# Substitutions in a minibinder against 2-C-methyl-D-erythritol 2,4-cyclodiphosphate synthase

An arginine projects from a helix of bacterial 2-C-methyl-D-erythritol 2,4-cyclodiphosphate synthase, offering a binder both a positive charge and a long aliphatic stem. With nearby leucines and an aspartate, it forms the site addressed by an 83-residue minibinder. All complexes here are modelled, and all binding outcomes are predicted from them rather than measured.

Target sequence: MALRIGHGFDIHRVVTGRALVLGGVTIPWDRGLEGHSDADALLHAITDAILGALALGDIGQWFPPGDERYRGIASGLLLRAVLDDPRVTPWQVVNLDATVLAERPRLAPHRPAMCQAIARLLGVPMEVISVKATTCEGTDAIGRGEAIAAHAVVLLERRG

Starting binder: MSEELERAVDNFRFALELAQRFLDDAKNNKGGPTPETQRYVMEFYADEIEKAFDELNFSDDDDADIKRLYREFKDAADRFLNR

Co-folded model of the target and the binder:
Amino acid sequence: MALRIGHGFDIHRVVTGRALVLGGVTIPWDRGLEGHSDADALLHAITDAILGALALGDIGQWFPPGDERYRGIASGLLLRAVLDDPRVTPWQVVNLDATVLAERPRLAPHRPAMCQAIARLLGVPMEVISVKATTCEGTDAIGRGEAIAAHAVVLLERRG
Amino acid sequence: MSEELERAVDNFRFALELAQRFLDDAKNNKGGPTPETQRYVMEFYADEIEKAFDELNFSDDDDADIKRLYREFKDAADRFLNR
């Protein structure tokens, strides 16, 4: 029985004039994240974790930042494109653990919706999805409110 | 066509392509996701395609082909989800 572990990390600048999307959920806030897609740092980290587990590169190799086809696209669609690839479909997600690093906004009220959206995207029960949030105690770019980052770890198992 | 409309059209086509591939694979049942998982994923695609289509409704008459593609997808998705 083959198991693969993967890790992903992503960070985006906080900017005005964009909606904040994390984990496939639009979060009420007066700011959002800069990026070519919808800049969903959590889904990008999850996508990188899956790609990393299978040694298939990273999200930037699959969806180059300069490629106009992906401008403004929902990151959930990028994740599904990876999940539907023949090199990935033989594998199922066993569980996922993620941490969002953000000084603001408060993410705790949105955690259940994020877990549900991620579970739907991955096709797994919510019980195997964990999303945590932490600040950086005011100590760096994230603590100054200038960026939001995410880490994700995924365990994959080859289907029977 | 405005830049916003072009983006919305590109997003709609991308989402539709992914959804159609998933639907085709599910019909072939090649050892892939369970029926429960297939339902969850098709619901995700239906939501995203509806959002992408709603952004296109910004223009009344320009997108007859897009409206047809959306209706065809919606009919196919409904048949799949109700099987």

The binder's first helix lies along target Y70, I73, L77 and A81, while its second meets L77, R80 and R120. Each candidate is made from, and compared with, the best design so far, called the template. Substitutions always refer to the binder.

## F14V+F44M

Binder F14 rests against target Y70, I73 and L78, and F44 against G76, L77, R80 and L121. The prediction for F14V+F44M is a large loss in affinity. No reliable bound arrangement emerges. Removing both rings probably leaves hydrophobic surface poorly covered, although their contributions cannot be separated.

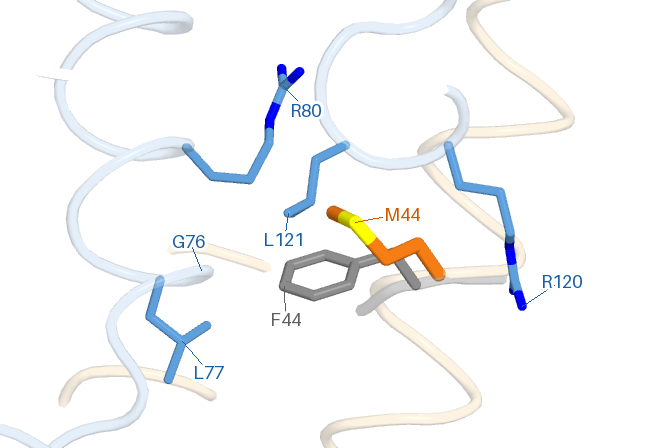
F44M, laid onto the earlier design's pose beside target L77, R80 and L121, with the old side chain gray, the new one orange and target residues blue. These views use one predicted model apiece and draw its polar contacts as dashes; some don't hold up in repeat predictions, and the text doesn't count them.

## E43P

Binder E43, in the second helix, only grazes target R120. After E43P, the binder is expected to bind far more loosely. The model cannot place it with confidence. Proline lacks a backbone amide hydrogen, so the likely cause is distortion of the helix that carries F44 and D47.

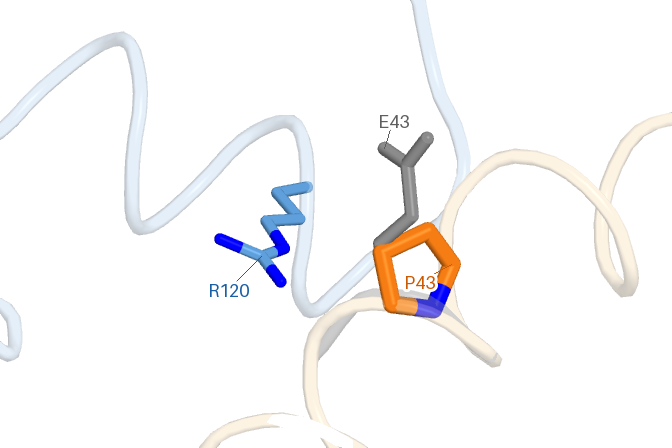
E43P beside target R120.

## F44M+D47H

Binder F44 covers the patch around target L77, and D47 forms a salt bridge with R120. Were the binder to take on F44M+D47H, the predicted result would be a severe loss of binding. Its position becomes uncertain. The pair removes a ring and a negative charge, and either loss could be responsible.

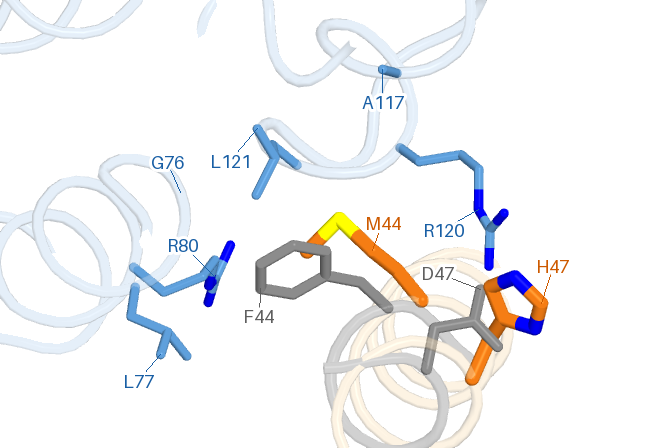
F44M+D47H, laid onto the earlier design's pose, with target L77, R80, R120 and L121.

## F44N+D47N

Here the same ring at target L77 and acid at R120 both become asparagine. On this prediction, F44N+D47N would make binding much weaker. Again no dependable complex results. A small amide is presumably a poor partner for leucines, and it cannot replace the charge of aspartate.

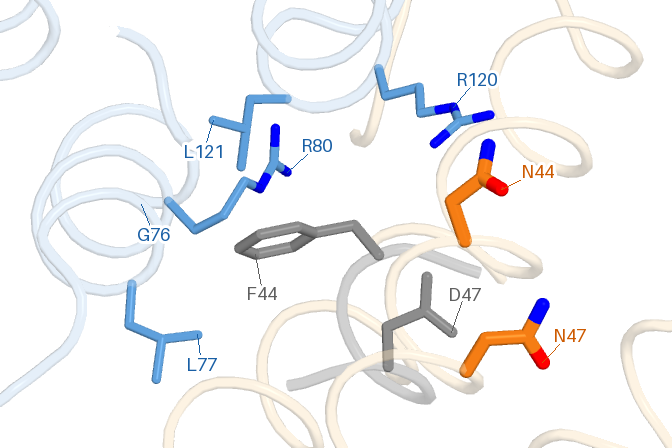
F44N+D47N with target L77, R80, R120 and L121.

## N11R+E48I

Binder N11 lies against target I73, while E48 brushes A74 and L77. The model's reading of N11R+E48I is a probable steep drop in affinity. There is no trustworthy pose to inspect. Arginine may be too bulky and too positive near the target's R69 and R71, but E48I could also contribute.

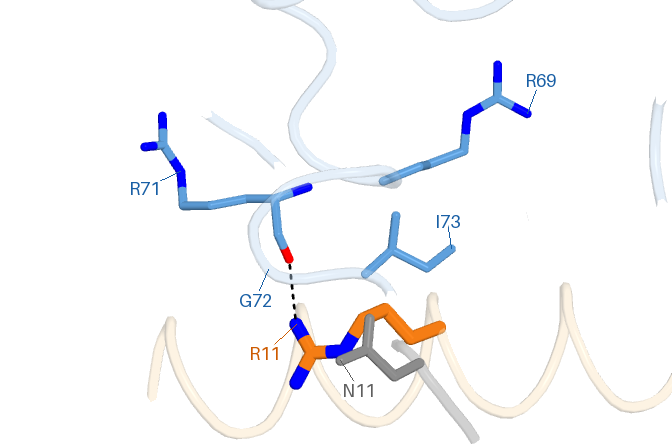
N11R beside target R69, R71, G72 and I73.

## R21K

Binder R21, in the first helix, has no lasting contact with the target. After R21K, the design is predicted to bind about as before. Lysine also stays clear of the target and preserves the charge, which plausibly explains the tolerance. The starting design remains the template.

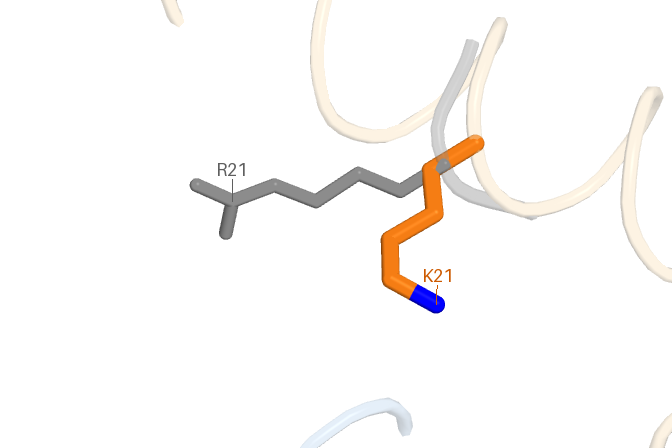
R21K, with no target residue near enough to be drawn.

## Y40M+F44Y

Binder Y40 makes glancing contact with target R120, and F44 occupies the patch between L77 and L121. Were the binder to adopt Y40M+F44Y, the computed result would be improved binding. M40 settles against target R120 and G123. Y44 keeps the phenylalanine's contacts, adds R120 and hydrogen-bonds to the backbone of L77. Fuller packing and the new bond may both help, though neither substitution is tested alone. This candidate becomes the template.

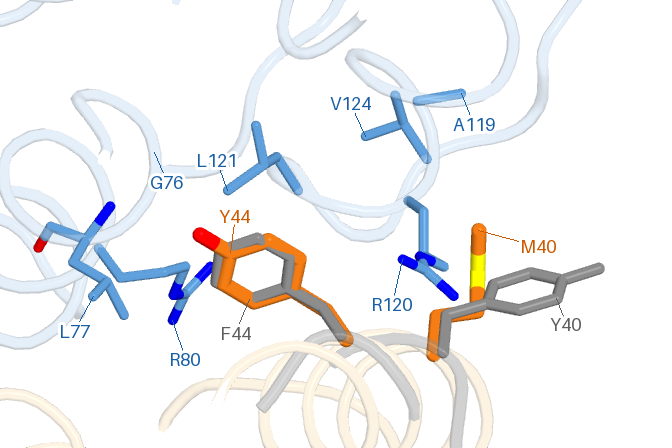
Y40M+F44Y with target L77, R80, R120 and L121.

## G32Y

Binder G32 sits in the loop between the first two helices, just within reach of target R159. On this prediction, G32Y would strengthen binding. The tyrosine hydrogen-bonds to target D84, suggesting that a long side chain lets the loop engage surface that glycine cannot. G32Y is carried forward.

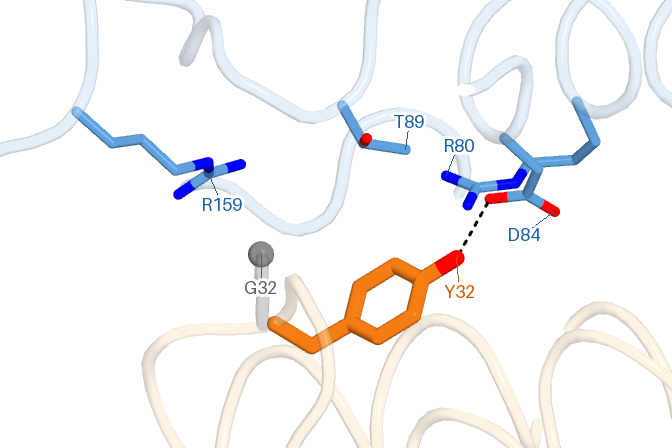
G32Y with target R80, D84, T89 and R159.

## V41F

Binder V41 leans on target R80. The forecast for V41F is a large loss in affinity. The ring retains R80 and reaches target L122 and G123, and binder Y32 gains packing against T89 and R159. However, binder T37 loses its hydrogen bond and packing at G123, and Y44 no longer packs against L77. The bulkier residue appears to displace its neighbours from more useful contacts.

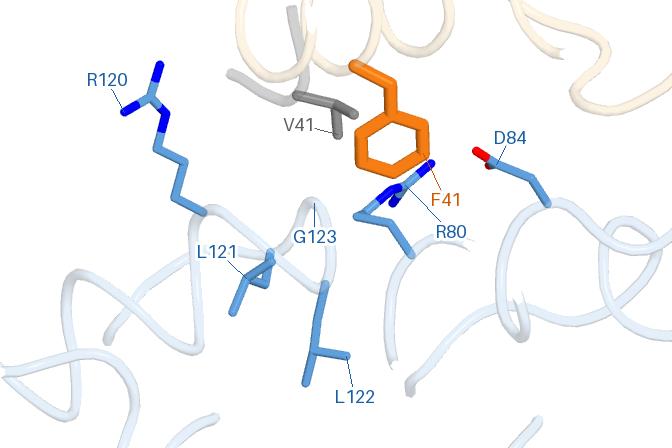
V41F with target R80, L122 and G123.

## R7V+V41F

Binder R7 lies against the like-charged target R71, and V41 against R80. After R7V+V41F, the binder is expected to hold far more weakly. V7 still touches R71, without the repulsion, but F41 again extends to G123 and binder T37 again loses its hold there. Since V41F alone fares similarly, it is the probable cause, and R7V does not rescue it.

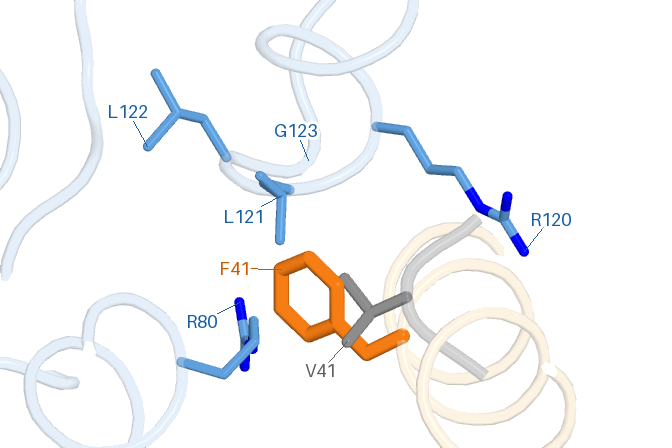
V41F with target R80, R120, L122 and G123.

## D10N+D25K

Neither D10 nor D25, both in the binder's first helix, touches the target consistently. With D10N+D25K, the modelled result would be an improvement in binding. N10 hydrogen-bonds to the backbone of target E68 and R71, and K25 to that of D84. Binder R7 moves from R71 to G72, N11 exchanges its backbone bond at R71 for bonds at G72 and A74, and Y32 releases D84.

Both new side chains can donate hydrogen bonds to backbone carbonyls, which aspartate normally cannot. This may secure the helix at both ends, although the credit cannot be divided. Both substitutions enter the template.

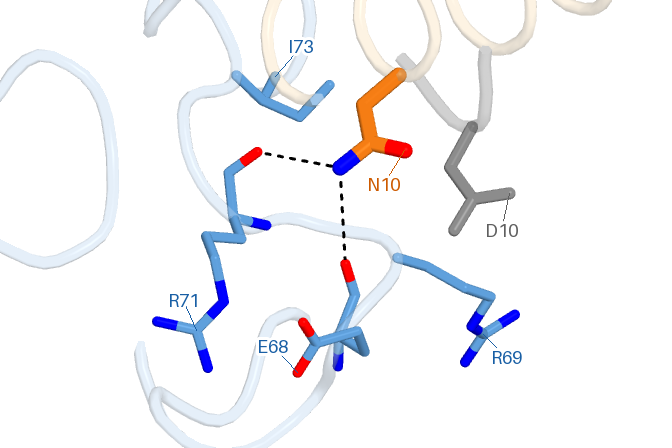
D10N with target E68, R69, R71 and I73.

## D47E

Binder D47 pairs with target R120. On this prediction, D47E would leave binding essentially unchanged. Glutamate keeps the salt bridge, presumably because the flexible arginine accommodates either length of acid. The template retains D47.

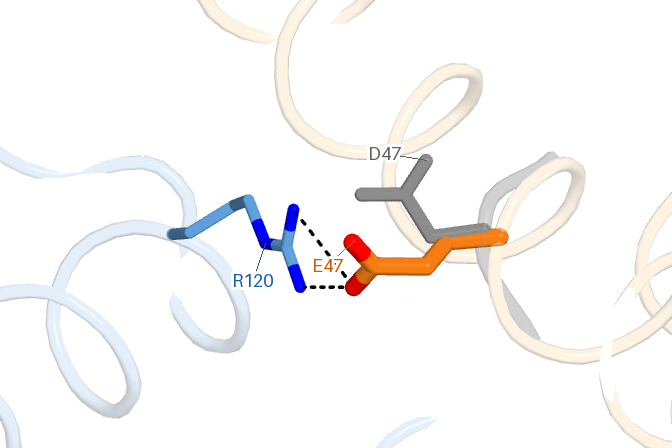
D47E beside target R120.

## L18M+F22K

Binder L18 contacts target L77 and A81, while F22 skims R80 and D84. The computed verdict on L18M+F22K is a sharp fall in affinity. M18 keeps A81 but trades L77 for R80. K22 forms a salt bridge with D84, yet sits near the positive R80. Further along the helix, binder N10 loses its backbone bonds and R7 returns to target R71. Lost leucine packing and added repulsion may together outweigh the new bridge.

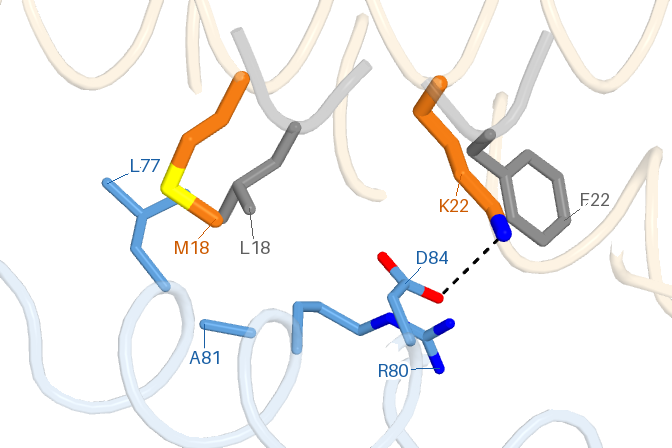
L18M+F22K with target L77, R80, A81 and D84.

## T37S+Y44I

Binder T37 touches target G123 and bonds to its backbone, and Y44 spans G76, L77, R80, R120 and L121. After T37S+Y44I, binding is predicted to be much looser. S37 makes no persistent contact, and I44 retains only R120 and L121. Binder M40 leaves R120, while Y32 gives up the template's contacts with T89 and R159 and returns to D84. The smaller side chains seem unable to bridge the site, though either could dominate the loss.

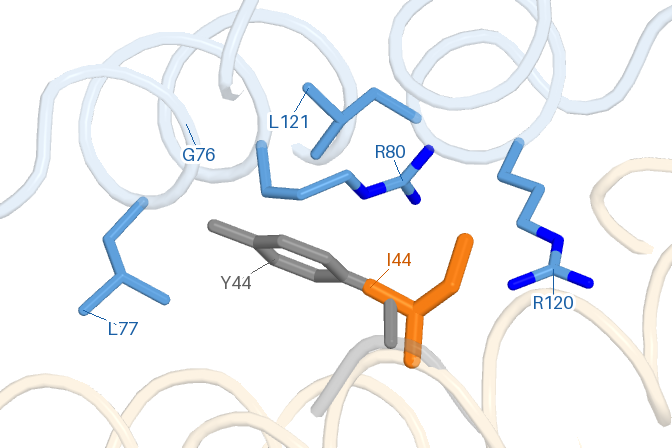
Y44I with target G76, L77, R80, R120 and L121.

## E43D+Y45N

Binder E43 is at the margin of target R120, whereas Y45 lies across L77 and R80 and hydrogen-bonds to D84. Were the binder to take on E43D+Y45N, the expected result would be a loss of binding. D43 gains a salt bridge with R120, but N45 scarcely reaches R80. Binder N10 and N11 lose their bonds to E68 and G72, respectively, and R7 approaches R71. The added bridge probably fails to repay the missing tyrosine.

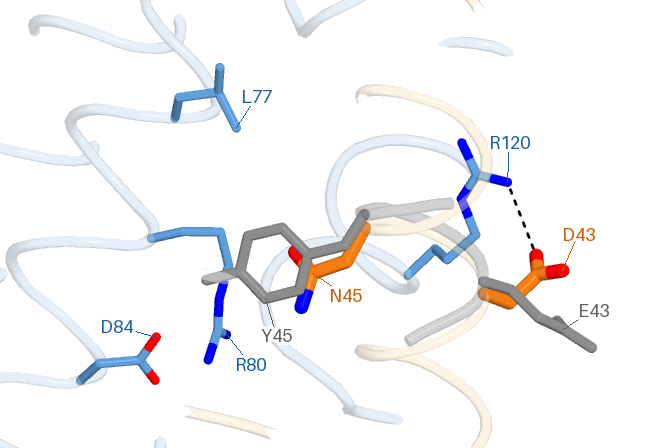
E43D+Y45N with target L77, R80, D84 and R120.

## The resulting design

The best design combines Y40M+F44Y, G32Y and D10N+D25K. It is predicted to bind far better than the starting design, with a confidently modelled interface.

Final binder: MSEELERAVNNFRFALELAQRFLDKAKNNKGYPTPETQRMVMEYYADEIEKAFDELNFSDDDDADIKRLYREFKDAADRFLNR

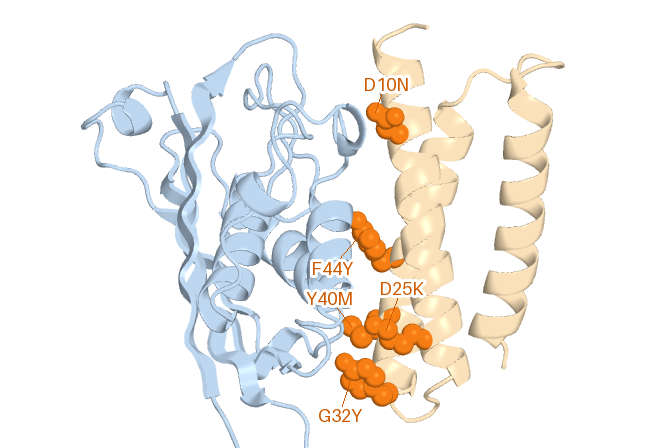
The final complex, with the target pale blue, the binder pale orange and side chains that differ from the start as orange spheres.

## What the target wants from a binder

The predictions favor hydrophobic cover over target L77 and its neighbours, supplied by binder F14, A15, L18, Y44 and Y45. Position 44 appears to need an aromatic ring, since every candidate without one fares badly, though each carries a second substitution. Beside this core, the favored design has a compact valine at 41, a threonine at 37 that holds target G123, and a methionine at 40 along R120.

At the rim, the models favor hydrogen-bond donors that reach the target's backbone: binder N10, N11, K25 and Y32. Either aspartate or glutamate at 47 serves target R120.

The clearest things to avoid are proline at binder position 43 and a bulky ring at 41. Paired substitutions also caution against shrinking the aromatics at 14, 44 and 45, or placing positive charge at 11 or 22, near the target's arginines. In these predictions, a new salt bridge does not make up for disturbed packing around target L77.